Target, bacteriohemerythrin: MQRFAWTEQLQTGVPMIDIQHKELVCAVNDLADAIEQGRGSAAIKQLIAFMKYYAEWHFGNEESCAEKYQCPLAEVNRCAHKQFIEMIEELQQQYRDSQADAAIATQIHGKLADWLVNHIMKIDKQIGQHICAHASG

Starting nanobody, numbered sequentially along the chain: QVQLVESGGGLVQAGGSLRLSCAASGFTSSIDTAAWYRQAPGKEREWVAAIHIDFNFIKYADSVKGRFTISRDNAKNTVYLQMNSLKPEDTAVYYCYVYYDKWYWGQGTQVTVSA

Co-folded model of the target and the binder:
């Protein structure tokens, strides 16, 4: 199961955002570890719930910053965040309905990891660079 | 060297139309996100419209919805702002703002809408 190393390529340039993104990357890797180690459904459910909670909090911070600096991607970002929360809720339901099937847990990890890295690289970096250019001015 | 050049500004009567262009040069790949901002005398610069290539999203400020249309021509590496039903409050310097490897500002083009 794939892990993501935190690299400078993922940095947005906004320290608060970068710290929060690093925590989300760590949480995705912790989920992979839990699945591969066979830690059981309670641990997997707790890790997914933590990621949803942390992501919601992180999204609130990021959306506030994008709005404050009038970033052109503010609304695009808000829509993407809403879709992610809906996706994680659907995946949580699928995991419960499958009676904690390990194959479903692996699928959940893959979707969360792919979404997170793609979102950082395509949206959050542009927001971060916009904030950096305007906050110091 | 990256350069953004706006054109198409000018003086127009209320109810009229203008089309702004922002031609980008010095890029080796296409623009990822493009936006228009404007700054009226004595006011802060404000966002007007944005278009994001990868998500095919277009967004407008409420003050211009239904009157302005942002578009792009990838072959010409150019972003447009079609402004219809212009009002005196649309008078401002209009700037394009483009993401390639970082954000770049254009020099601005003056739009003046007379009563």
């Amino acid at each position: 199961m794939q892990r993501f190393a935190w690299t400078e390529q993922l940095q947005t340039g906004v320290p608060m955002i970068d710290i929060q993104h690093k925590e989300l990357v760590c949480a995705v890797n912790d989920l992979a570890d839990a699945i591969e180690q066979g830690r059981g459904s309670a641990a997997i459910k707790q890790l997914i719930a933590f990621m949803k909670y942390y992501a919601e909090w992180h999204f609130g911070n990021e959306e506030s910053c994008a709005e404050k600096y009038q970033c052109p991607l503010a609304e695009v970002n808000r829509c993407a965040h809403k879709q992610f929360i809906e996706m994680i809720e659907e995946l949580q339901q699928q995991y419960r309905d499958s009676q904690a099937d390990a194959a479903i847990a692996t699928q959940i990890h893959g979707k969360l990891a792919d979404w997170l890295v793609n979102h950082i690289m395509k949206i959050d970096k542009q927001i971060g660079q916009h904030i950096c250019a305007h906050a110091s001015g | 060297q990256v350069q953004l050049v706006e054109s198409g500004g000018g003086l127009v009567q209320a109810g009229g139309s203008l089309r702004l262009s922002c031609a980008a040069s010095g890029f080796t790949s296409s623009i990822d996100t493009a936006a228009w901002y404007r700054q009226a005398p004595g006011k802060e610069r404000e966002w007007v419209a944005a278009i994001h290539i990868d998500f095919n999203f277009i967004k407008y400020a409420d003050s211009v919805k239904g009157r302005f249309t942002i578009s792009r021509d990838n072959a010409k590496n150019t972003v447009y702002l079609q402004m219809n039903s212009l009002k005196p409050e649309d008078t401002a310097v209009y700037y394009c703002y483009v993401y390639y490897d970082k954000w770049y500002w254009g020099q601005g083009t003056q739009v003046t809408v007379s009563a």

Every structure and every effect on binding described here was inferred by computation, and none was observed in an experiment.

## Mutant 1: positions 33, 97 and 101

Thr33Val in CDR1, combined with Tyr97Arg and Asp101Ser in CDR3, gave a large predicted loss against the starting design. The binder's Thr33 had rested on target Leu73 and hydrogen-bonded to Gln126. Its Tyr97 had packed against target Pro72 and His130, also hydrogen-bonding to the histidine, while its Asp101 only grazed target Gln129.

The mutant could not be placed reliably on the target. Valine has threonine's shape without the hydroxyl, and arginine replaces a flat ring with a flexible, charged chain. Either change could have hurt, but they were not tested separately. The starting design remained the current lead.

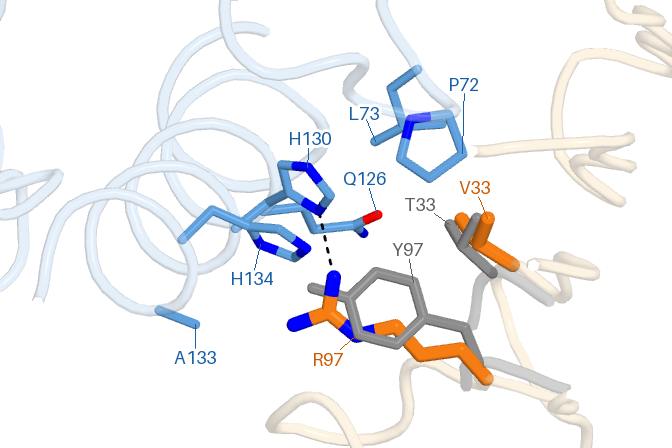
Tyr97Arg and Thr33Val near target Pro72, Leu73, Gln126 and His130, with old side chains gray, new ones orange and target residues blue. These views use one predicted model apiece and draw its polar contacts as dashes; the text counts only contacts that most of the models share.

## Mutant 2: position 100

The CDR3 swap Tyr100Asp was predicted to improve binding. Neither side chain held a steady contact with the target, so the effect was probably indirect. Elsewhere, the binder's framework Trp47 gained a hydrogen bond to the backbone of target Pro72 and packing on Glu75, and its Thr33 settled against target Gln126. Binder Ala35 and Ala50 drew away from that proline.

A small, charged residue may have suited this CDR3 position better and shifted how the nanobody sat. The mutant became the current lead.

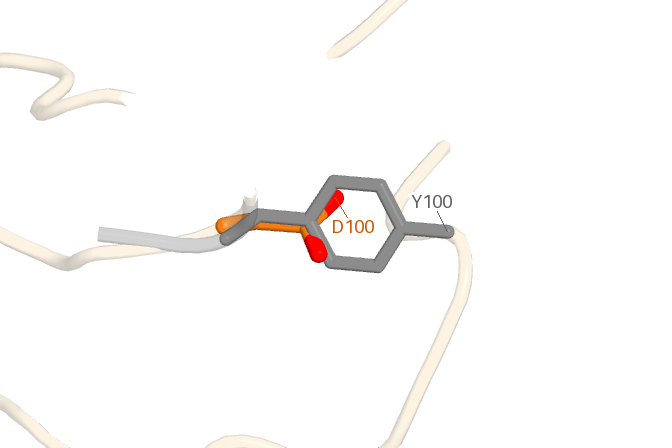
Tyr100Asp, with no target residue near enough to be drawn.

## Mutant 3: positions 33, 55 and 103

Thr33Met in CDR1, Phe55Asp in CDR2 and Trp103Val in CDR3 together made a far poorer predicted binder. In the lead, Phe55 lay against target Asn118, Lys122 and Ile123. The binder's Trp103 spanned target Pro72, Leu73, Gln126, Gln129 and His130, and hydrogen-bonded to the Gln126 backbone.

No dependable arrangement emerged for the mutant. Valine cannot cover the area of a tryptophan, aspartate is a poor partner for an isoleucine, and methionine lacks the hydroxyl that Thr33 offered to target Gln126. Any of these might explain the result, and all were dropped.

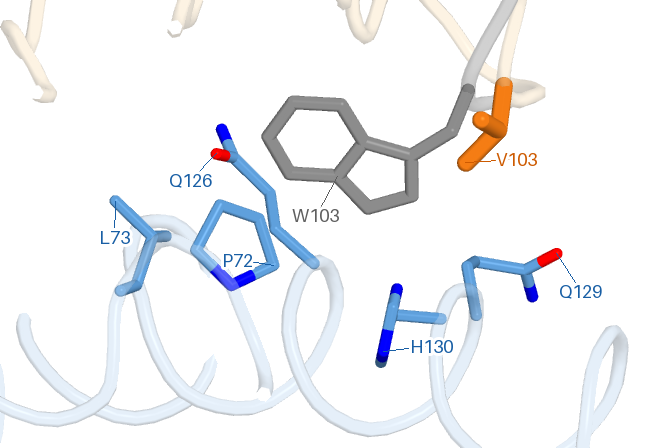
Trp103Val, laid onto the earlier design's pose, beside target Pro72, Leu73, Gln126, Gln129 and His130.

## Mutant 4: positions 52, 55 and 97

His52Tyr and Phe55His in CDR2, along with Tyr97Thr in CDR3, were predicted to impair binding severely. The binder's His52 had packed on target Leu73, Lys122 and Ile123 and hydrogen-bonded to the Lys122 backbone. Tyrosine reached target Val76 but let go of the lysine. Binder His55 kept none of the phenylalanine's steady contacts, and Thr97 lost target His130 and only brushed Pro72.

There were gains: binder Ala35 returned to target Pro72, and binder Lys102 and the Trp103 backbone engaged target Gln129. These apparently could not offset the lost aromatic packing, although no single swap could be blamed. The lead was unchanged.

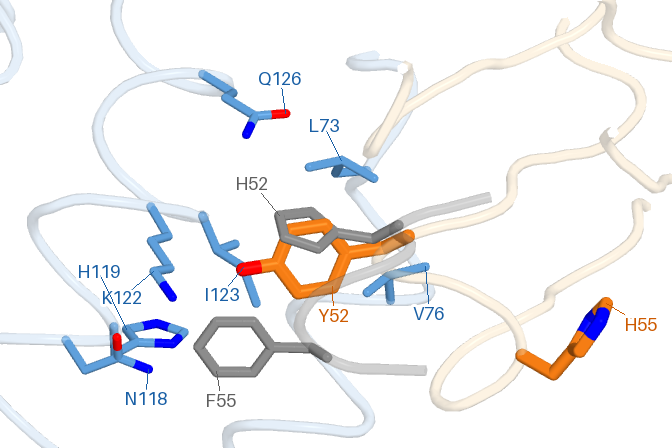
His52Tyr and Phe55His among target Leu73, Val76, Asn118, Lys122 and Ile123.

## Mutant 5: position 58

Ile58Thr in CDR2 left predicted binding about the same. Neither residue touched the target steadily, which probably explains why a more polar side chain mattered so little. The swap was not kept.

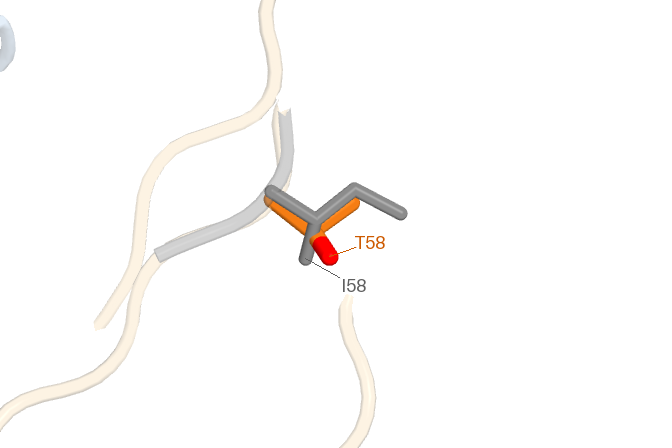
Ile58Thr, with no target residue within drawing distance.

## Mutant 6: positions 30, 33 and 52

Ser30Phe and Thr33Ser in CDR1, with His52Leu in CDR2, produced a predicted gain. Binder position 30 had no stable contact before or after. Ser33 gave up the threonine's packing but preserved its hydrogen bond to target Gln126. Leu52 lost the histidine's backbone hydrogen bond and its contact with target Leu73, and sat instead on Val76, Lys122 and Ile123.

The binder's Asp32 also formed a salt bridge with target Lys122, and its Ala35 regained target Pro72. Leucine plausibly suited a patch made of valine, isoleucine and the hydrocarbon stem of lysine, but the credit belonged to the swaps as a group. All three went into the new current lead.

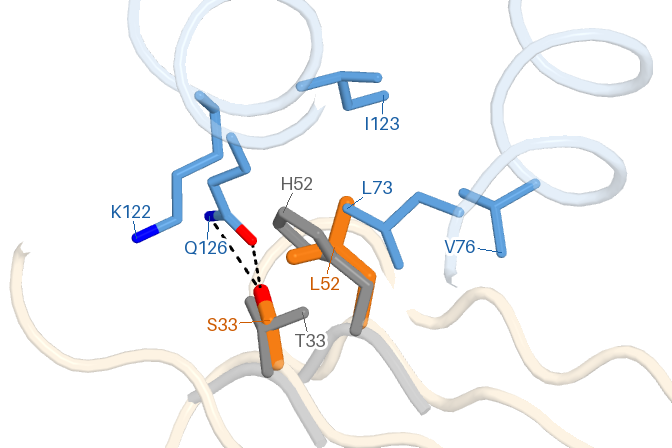
His52Leu and Thr33Ser next to target Leu73, Val76, Lys122, Ile123 and Gln126.

## Mutant 7: position 99

With Tyr99Leu in CDR3, the nanobody became a much poorer predicted binder. Both residues packed on target Gln126, so the contacts did not explain the drop. A flat ring may have fitted the glutamine better or helped to shape the binder's loop. The lead kept its tyrosine.

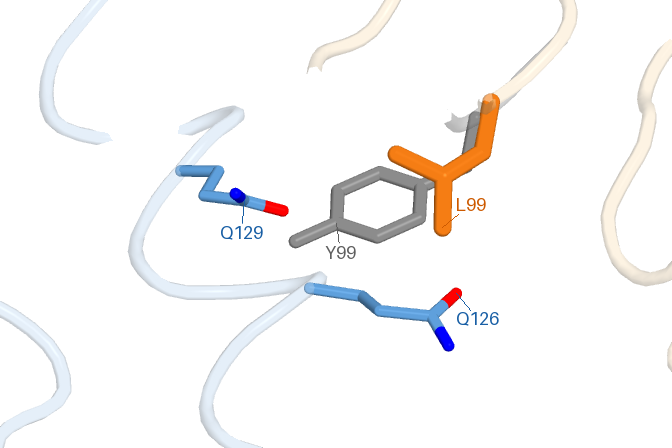
Tyr99Leu beside target Gln126 and Gln129.

## Mutant 8: position 99

Tyr99Glu, at the same CDR3 site, brought a large predicted loss. Where the tyrosine had leaned on target Gln126, glutamate left the complex without a trustworthy model. Since both a nonpolar and a charged replacement had fared badly, the aromatic side chain itself seemed to matter, and it stayed.

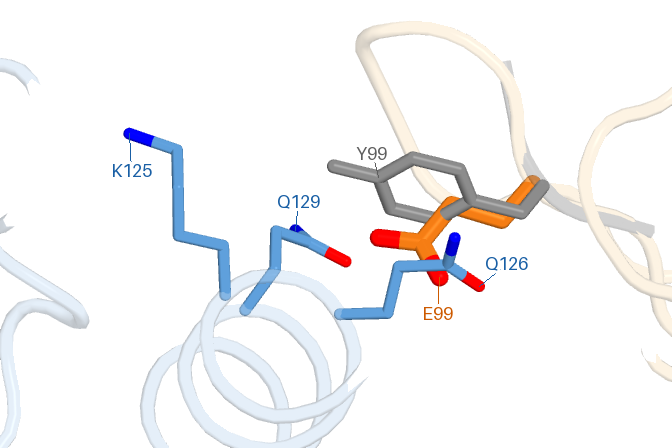
Tyr99Glu, laid onto the earlier design's pose, near target Lys125, Gln126 and Gln129.

## Mutant 9: positions 32, 57 and 102

Asp32Glu in CDR1, Phe57Ile in CDR2 and Lys102Arg in CDR3 made no appreciable difference to predicted binding. The binder's Glu32 lost the salt bridge to target Lys122 and only skimmed Gln126. Its Phe57 had covered target Val76, Cys79, Ala80 and Gln83, whereas the smaller isoleucine reached just the valine and cysteine. Binder Arg102 packed on target Gln129 as lysine had.

Each swap conserved charge or hydrophobic character. The salt bridge and the ring's extra reach therefore looked dispensable, unless opposing effects had cancelled. None of the swaps was carried forward.

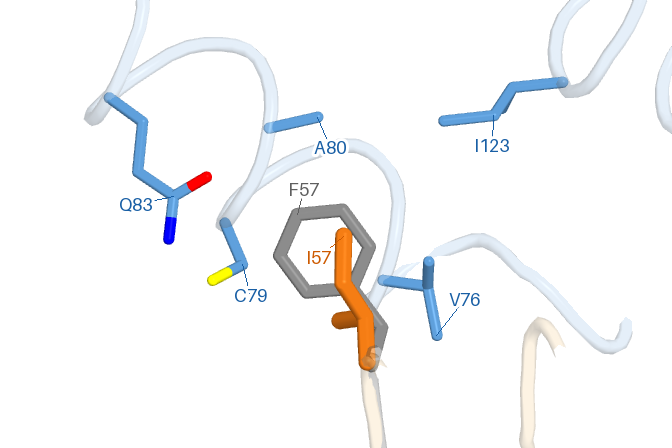
Phe57Ile against target Val76, Cys79, Ala80 and Gln83.

## Mutant 10: position 55

Predicted binding was essentially unchanged by Phe55Tyr in CDR2. The ring still packed on target Lys122 and Ile123, while packing on Asn118 gave way to a hydrogen bond with that residue's backbone. This looked like an even trade. Alongside the earlier mutants carrying aspartate or histidine here, it suggested a preference for a large, mostly nonpolar ring. Phe55 remained in the lead.

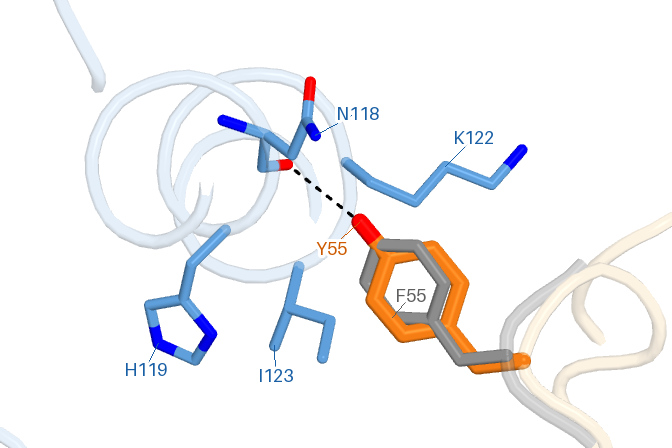
Phe55Tyr near target Asn118, Lys122 and Ile123.

## Mutant 11: position 35

Ala35Pro in CDR1 was predicted to impair binding greatly. The alanine's methyl group had touched target Pro72, and the mutant had no reliable bound position. Proline restricts the backbone and lacks an amide hydrogen, so it may have distorted the binder's strand beneath this contact. The swap was discarded.

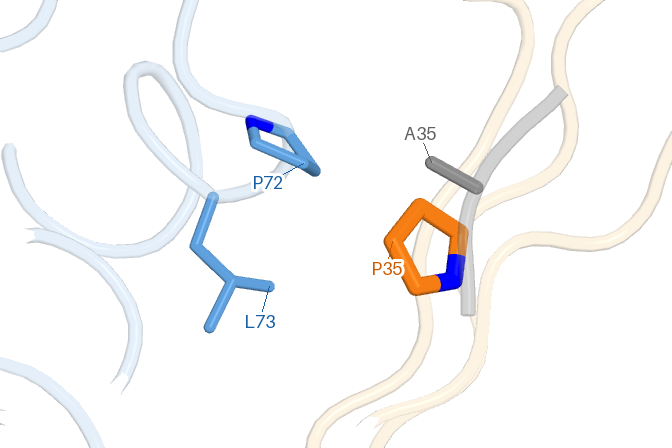
Ala35Pro facing target Pro72 and Leu73.

## Mutant 12: position 50

A large predicted loss followed Ala50Ile in CDR2. Alanine had scarcely reached target Pro72 and Leu73, and isoleucine packed on both. However, the binder's Trp47 lost its hydrogen bond to the target Pro72 backbone and its packing on Glu75, and binder Asp32 lost its salt bridge to target Lys122.

The branched side chain probably acted as a wedge, improving its own contacts while displacing others. The lead retained Ala50.

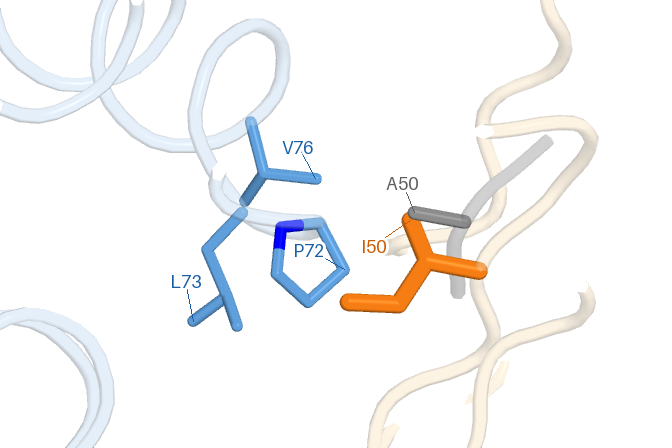
Ala50Ile beside target Pro72, Leu73 and Val76.

## Mutant 13: position 52

Leu52Trp in CDR2 yielded a far poorer predicted binder. Leucine had fitted among target Val76, Lys122 and Ile123, but with tryptophan no convincing complex was found. The rigid double ring was probably too big, a reading consistent with the earlier mutant that included tyrosine here. Leucine was kept.

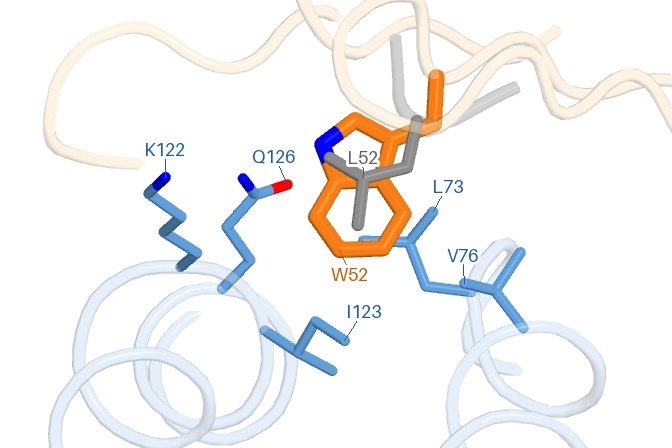
Leu52Trp among target Leu73, Val76, Lys122, Ile123 and Gln126.

## Mutant 14: position 59

The CDR2 swap Lys59His caused a steep predicted loss. Lysine had stretched across target Glu75, Val76 and Cys79, whereas histidine touched only the glutamate. The salt bridge from binder Asp32 to target Lys122 also disappeared.

A shorter, stiffer side chain apparently could not follow this helical surface. Lysine's positive charge may also have suited the nearby glutamate, although the modelled contact was packing. The lead stood.

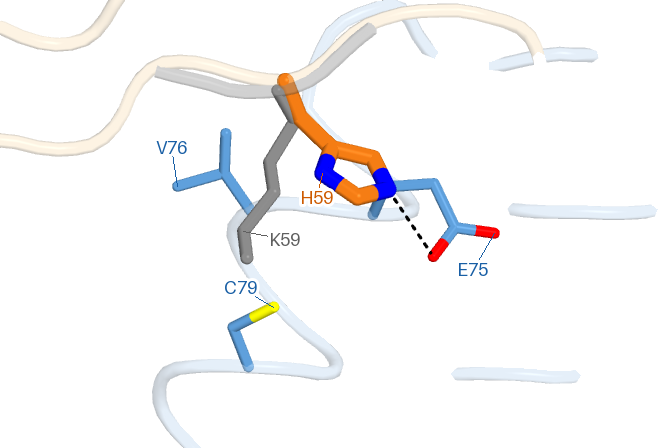
Lys59His alongside target Glu75, Val76 and Cys79.

## Mutant 15: position 56

Asn56Gly in CDR2 gave a better predicted binder. Neither residue made a lasting contact with the target, so the interface offered no direct explanation. Glycine tolerates backbone angles that other residues disfavor, and it may have eased the turn between the binder's Phe55 and Phe57, both of which lay on the target. This mutant became the current lead.

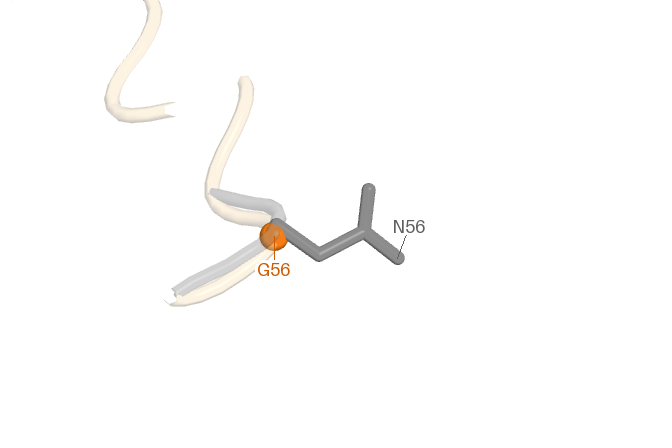
Asn56Gly, with no target residue close enough to appear.

## Mutant 16: position 52

Leu52Arg in CDR2 was predicted to impair binding sharply. Arginine still packed on target Val76 and Lys122 and added a hydrogen bond to the lysine's backbone. It lost target Ile123, however, and brought its positive charge close to that of Lys122, whose salt bridge with binder Asp32 vanished. Repulsion and poorer nonpolar packing probably outweighed the new bond, and the swap was not adopted.

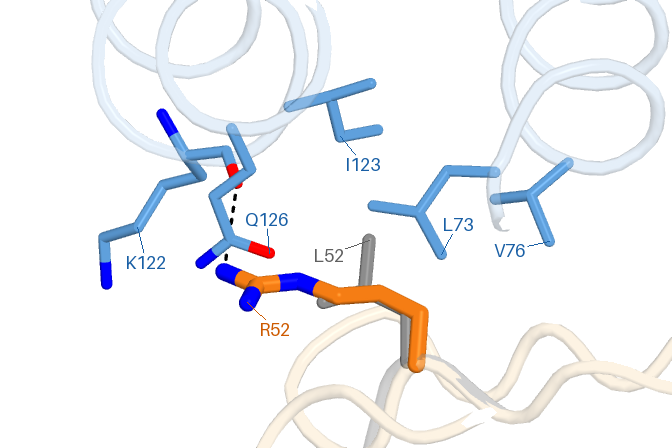
Leu52Arg near target Val76, Lys122, Ile123 and Gln126.

## What the predictions favored

Mutant 15 was the best design overall and a far better predicted binder than the start. It carried Ser30Phe, Thr33Ser, His52Leu, Asn56Gly and Tyr100Asp.

Final sequence: QVQLVESGGGLVQAGGSLRLSCAASGFTSFIDSAAWYRQAPGKEREWVAAILIDFGFIKYADSVKGRFTISRDNAKNTVYLQMNSLKPEDTAVYYCYVYDDKWYWGQGTQVTVSA

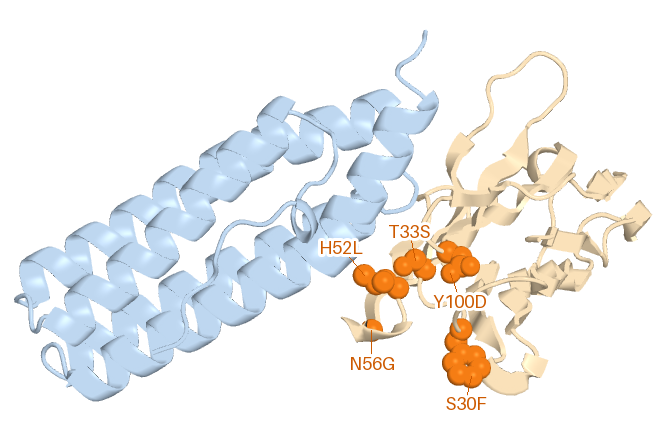
The whole final complex, with the target pale blue, the binder pale orange and side chains that differ from the start as orange spheres.

Around the target's Pro72 loop, the predictions favored aromatic binder residues at Tyr37, Trp47, Tyr97 and Trp103, with small alanines at 35 and 50. Support for those aromatics came from their contacts and from combined swaps, while the alanines were tested individually. Target Gln126 was well served by a small hydroxyl side chain at binder position 33 and by Tyr99.

On the helical patch of target Val76, Lys122 and Ile123, the models preferred a medium-sized hydrophobic residue at binder position 52, with phenylalanine or tyrosine at 55 and a hydrophobic residue at 57. A long lysine at 59 suited target Glu75, Val76 and Cys79, and the binder's Asp32 and Asp54 complemented target Lys122. Away from direct contact, Gly56 and Asp100 each brought a predicted gain.

The changes to avoid, by these predictions, were proline at binder position 35, extra bulk at 50, a very large or positively charged residue at 52, a shorter side chain such as histidine at 59, and loss of the ring at 99.